# Substitutions in a nanobody designed against a cupin 2 barrel protein

The target was a cupin 2 conserved barrel domain-containing protein from Hyphomicrobiales.

Target sequence: MTKLRETISVSMTKILSFFTRDRDELMKQPMFTPFKVIDGVFVGGIVMVKDTDWEMHPSGDETLTLLSGRIDIVFLEGGREVTSSLHPSQSCIVPKGVWHRQVVLAESKLIFQTYGTDTQHRKYQPQA

Starting nanobody, numbered sequentially: QVQLQESGGGLVQAGGSLRLSCTTSGLTSSVFAISWFRQAPGEEREFVGAIQLDDGEADYADSVKGRFTISRDNAKNTFYLQMNSLKTEDTAVYYCAAPGPRRGGSYSLFFYWGQGTQVTVSS

All structures and binding outcomes described here were computed, and none was measured.

## Round 1: F32H+F111Y

Binder F32 in CDR1 lay against target T33 and P34, and F111 in CDR3 against target F42, G116 and T117. The F32H+F111Y variant was predicted to bind far more weakly than its parent, the starting design. No reliable complex emerged. Both substitutions added polarity, which may have suited these packing sites poorly, but their effects were not separated.

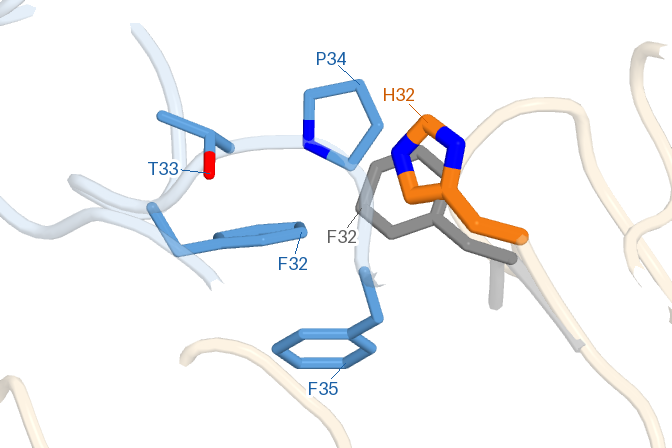
F32H overlaid on the parent's pose near target F32, T33, P34 and F35, with the old side chain gray, the new one orange and target residues blue. Here and below, any dashes link polar atoms that lie close in one sampled model; the description keeps to bonds found in a majority of the models.

## Round 2: S30H+L109P

S30 in CDR1 had no consistent target contact, whereas L109 in CDR3 touched target F42 and G116. S30H+L109P was computed to be strongly unfavorable for binding. The variant could not be placed with confidence. Proline shortens the side chain and restricts the backbone, making L109P the likelier cause.

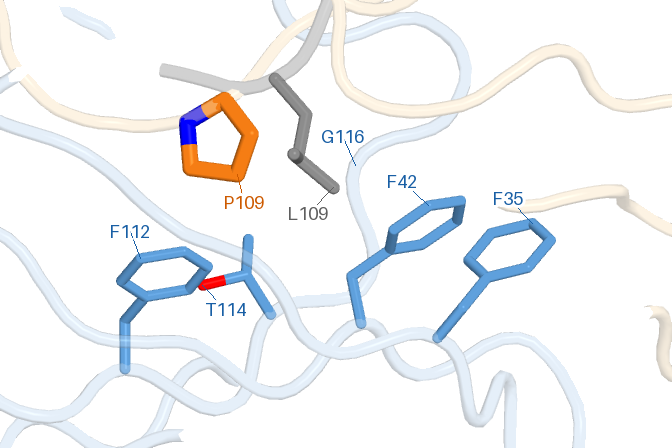
L109P with target F42, T114 and G116.

## Round 3: Y107R+L109H

CDR3 residue Y107 contacted target I46, M48, K50 and T52 and hydrogen-bonded to the V49 backbone, while L109 touched target F42 and G116. After Y107R+L109H, the binder showed a large predicted loss in affinity. Its position on the target was uncertain. Charged or polar groups were probably poor replacements against these partly hydrophobic patches.

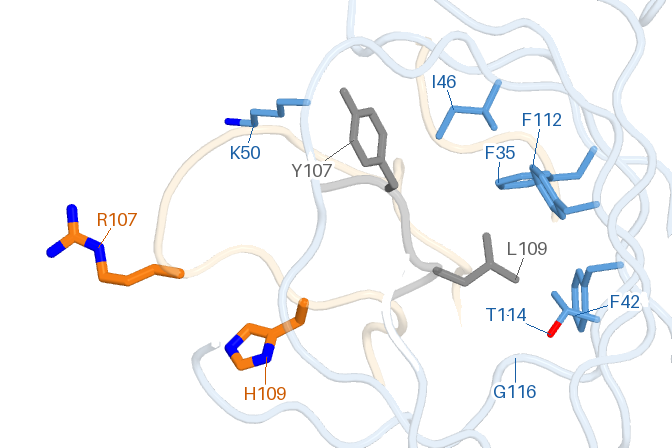
Y107R+L109H overlaid on the parent's pose near target F42, I46, K50 and G116.

## Round 4: A33P+F111I

A33 in CDR1 only grazed target V37, and F111 covered target F42, G116 and T117. Following A33P+F111I, the modelled complex showed severely impaired binding. The nanobody shifted, with P33 meeting target T33, V37 and F42, and I111 no longer reaching T117. Either the rigid proline or the missing aromatic ring could have been responsible.

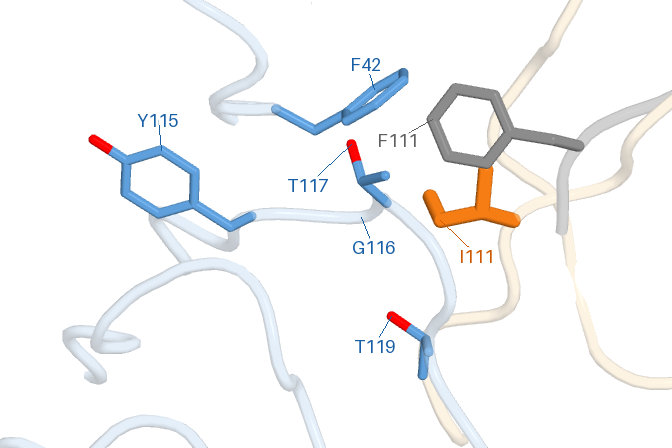
F111I with target F42, G116 and T117.

## Round 5: E57D

E57 in CDR2 formed a salt bridge with target K36. In predicted binding, E57D made the nanobody superior to the parent. D57 kept the bridge, and binder F32 gained contacts with target K36 and V37. The shorter acid may have held the same charge pair with less flexibility. This variant became the parent.

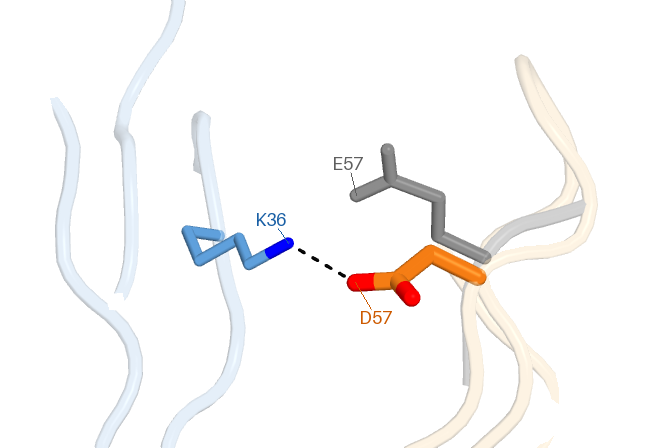
E57D with target K36.

## Round 6: S35L+F111I

S35 in CDR1 marginally touched target F42, and F111 rested on target F42, G116 and T117. The S35L+F111I variant was expected to bind much more weakly than the parent. L35 packed against F42, but I111 lost both G116 and T117. Together with round 4, this suggested that isoleucine could not replace the broad ring, although F111I was never tested alone.

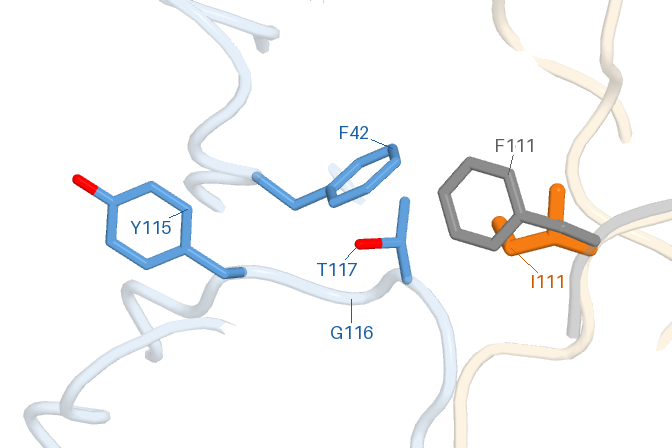
F111I with target F42, Y115, G116 and T117.

## Round 7: L109P

In the current parent, L109 contacted target F32, P34, F42 and G116. L109P alone was predicted to be highly unfavorable for binding. No dependable pose was obtained. This substitution was therefore sufficient to explain round 2, probably through lost hydrophobic packing or a distorted CDR3.

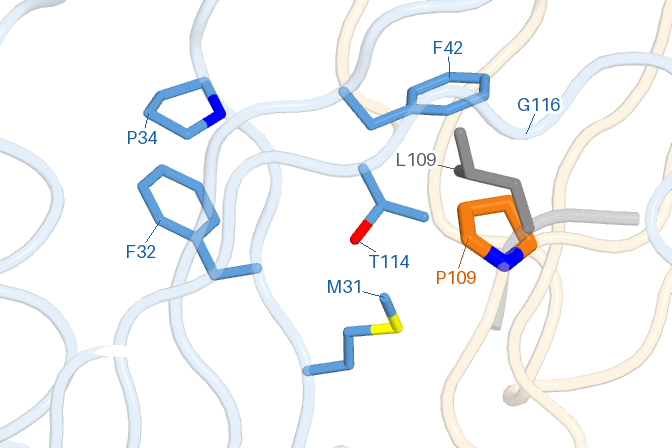
L109P with target F32, P34, F42 and G116.

## Round 8: S30V+D54Y

S30 lacked a lasting contact, while D54 in CDR2 formed a salt bridge with target K14. After S30V+D54Y, computed affinity fell far below the parent's. The binding geometry was unresolved. Removing the charge that paired with K14 was a plausible cause, though S30V could have contributed.

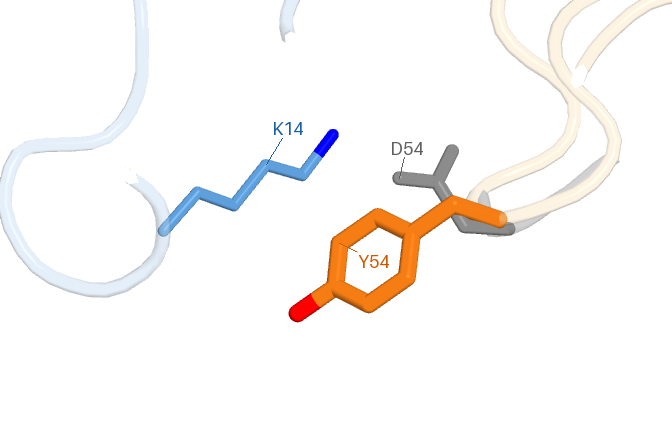
D54Y overlaid on the parent's pose near target K14.

## Round 9: Q52M+R102Y

Q52 in CDR2 touched target K36 and V37 and hydrogen-bonded to the V37 backbone. R102 in CDR3 had no stable contact in this parent. Following Q52M+R102Y, the complex showed improved predicted binding. M52 packed against target P34 and K36, Y102 met target H121, and binder A33 reached target F42. Added nonpolar and aromatic packing may have outweighed the lost hydrogen bond, but neither substitution could be credited alone. Both were carried forward.

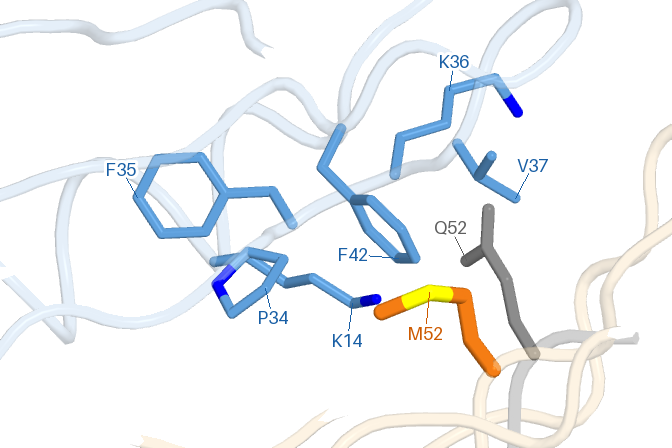
Q52M with target P34, F35, K36 and V37.

## Round 10: P99E

P99 in CDR3 lay against target F42. In terms of modelled binding, P99E left the nanobody on par with the parent. E99 still touched F42, presumably through its methylene groups. Binder S106 gained a hydrogen bond to target H121, while L109 lost target G116, changes that may have offset each other. The parent was retained.

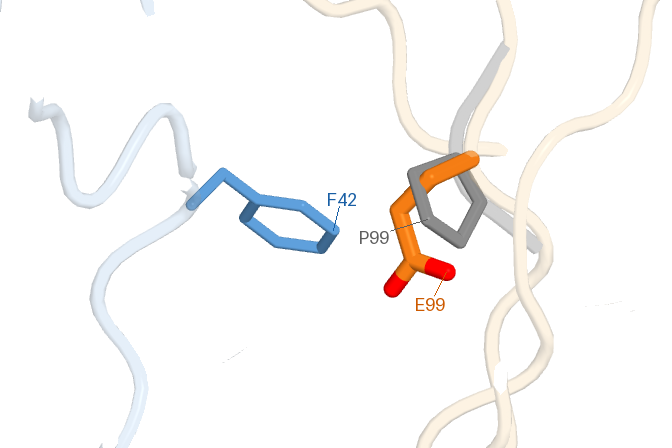
P99E with target F42.

## Round 11: P99V+F110Q

P99 contacted target F42, whereas F110 in CDR3 had no persistent target partner. The P99V+F110Q variant was predicted to bind more strongly than the parent. V99 kept F42, and Q110 remained unengaged. Binder L109 gained target P34, and the S106 bond to target H121 appeared again. Since that bond also accompanied the neutral P99E, it seemed an insufficient explanation. CDR3 may have settled differently through either substitution. The pair entered the parent.

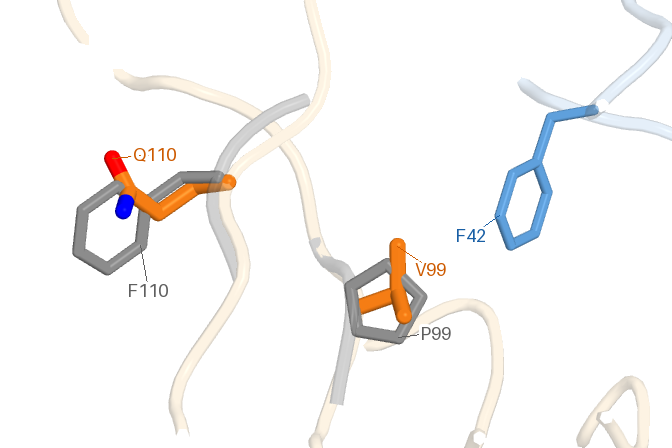
P99V+F110Q with target F42.

## Round 12: A33S

Binder A33 now sat against target F42. A33S was computed to be neutral for binding. S33 preserved that contact, suggesting room for a small hydroxyl group. Binder L109 lost target G116, while a like-charge approach between binder K65 and target K3 disappeared. The substitution was not kept.

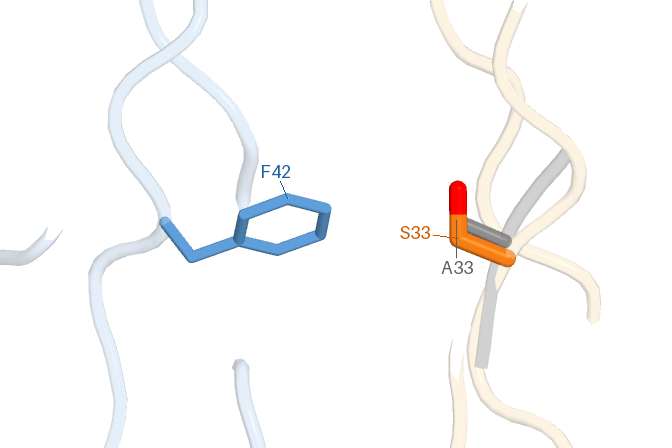
A33S with target F42.

## Round 13: D59E

D59 in CDR2 touched target V37 and hydrogen-bonded to the target D39 backbone. After D59E, predicted affinity matched the parent's. The longer acid kept V37 and formed a salt bridge with target K36, but gave up the backbone bond. This appeared to be an even exchange, and the parent stood.

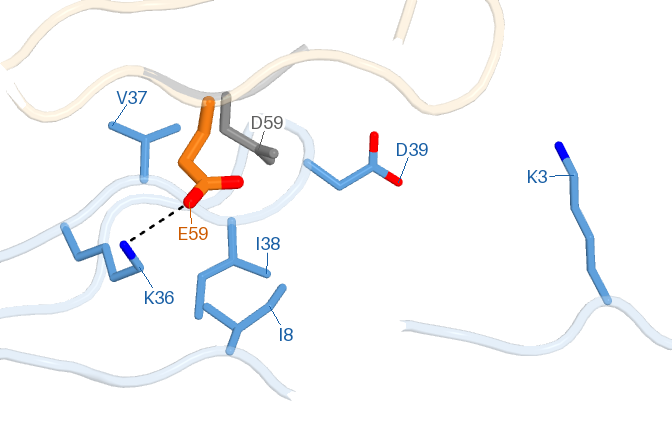
D59E with target K36, V37 and D39.

## Round 14: M52Y+Y102W

M52 rested on target P34 and K36, and Y102 on target H121. Following M52Y+Y102W, modelled binding was essentially unchanged. Y52 traded P34 for a hydrogen bond to the target V37 backbone, and W102 both packed against and hydrogen-bonded to H121. The salt bridge to K36 passed from binder D57 to D59. The larger rings seemed to redistribute contacts without net benefit and were not adopted.

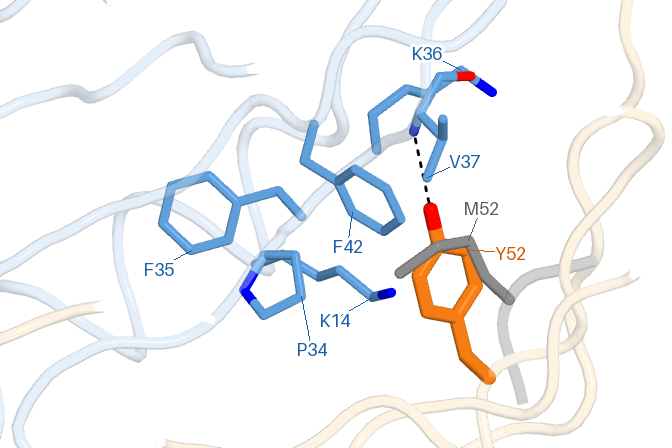
M52Y with target P34, K36 and V37.

## Round 15: D59F

D59 again started with its contacts to target V37 and the D39 backbone. For predicted binding, D59F put the nanobody level with the parent. F59 packed against target K36 and V37, while binder A50 and M52 lost their contacts with V37 and K36, respectively. The ring apparently took over its neighbors' packing, and an acid seemed dispensable here. The parent was unchanged.

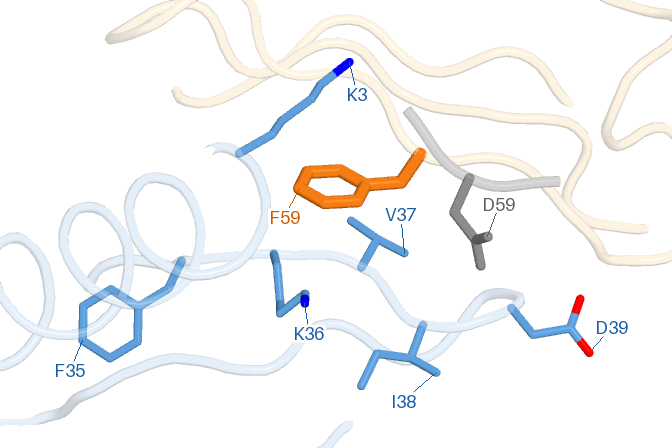
D59F with target K36, V37 and D39.

## Round 16: S108M+F111H

S108 in CDR3 hydrogen-bonded to target E55, and F111 lay on target G116 and T117. The S108M+F111H variant was expected to bind more weakly than the parent. H111 kept both contacts, while M108 packed against target E55 and H121 without the hydrogen bond. Binder G105 and S106 also lost their bonds to target D53 and H121. Disruption of this polar network was a likely cause, although the more polar ring at 111 may have contributed.

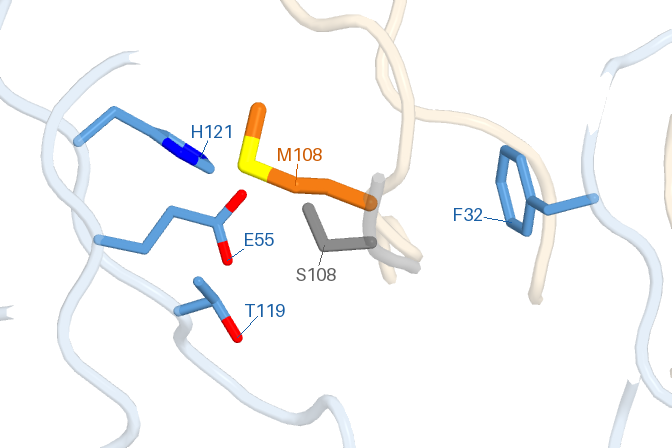
S108M with target E55 and H121.

## Final design

The best design came from round 11 and carried Q52M+E57D+P99V+R102Y+F110Q. It had a confidently modelled interface and was predicted to bind far better than the starting nanobody.

Final sequence: QVQLQESGGGLVQAGGSLRLSCTTSGLTSSVFAISWFRQAPGEEREFVGAIMLDDGDADYADSVKGRFTISRDNAKNTFYLQMNSLKTEDTAVYYCAAVGPYRGGSYSLQFYWGQGTQVTVSS

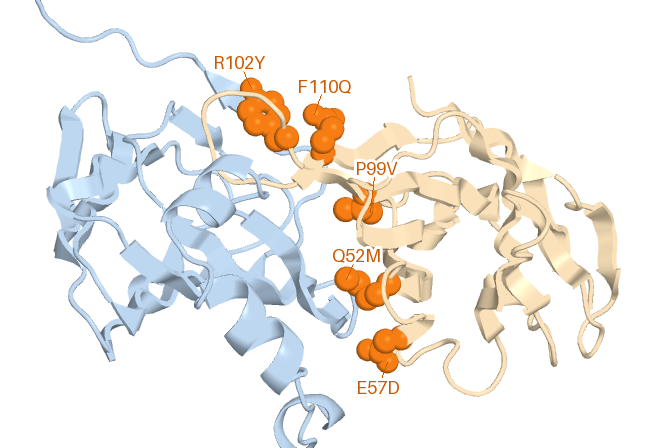
The final complex, with the target pale blue, the binder pale orange and side chains that differ from the start shown as orange spheres.

## What the predictions favored

The predictions favored hydrophobic and aromatic side chains at binder F32, Y107, L109 and F111, covering target F32–P34, F42, I46, M48, G116 and T117. Framework F37, F47 and W113 extended this packing. Acids at binder 54, 55 and 57 complemented target K14 and K36, with aspartate preferred to glutamate at 57. Serines at binder 106 and 108 supplied hydrogen bonds to target E55 and H121.

Methionine at binder 52 with tyrosine at 102, and valine at 99 with glutamine at 110, were favored as pairs. Position 59 tolerated either acid or phenylalanine, and 33 accepted serine.

The clearest substitution to avoid was L109P. Variants that replaced binder F32, D54, Y107, S108 or F111 were also predicted to bind worse, although each carried a second substitution.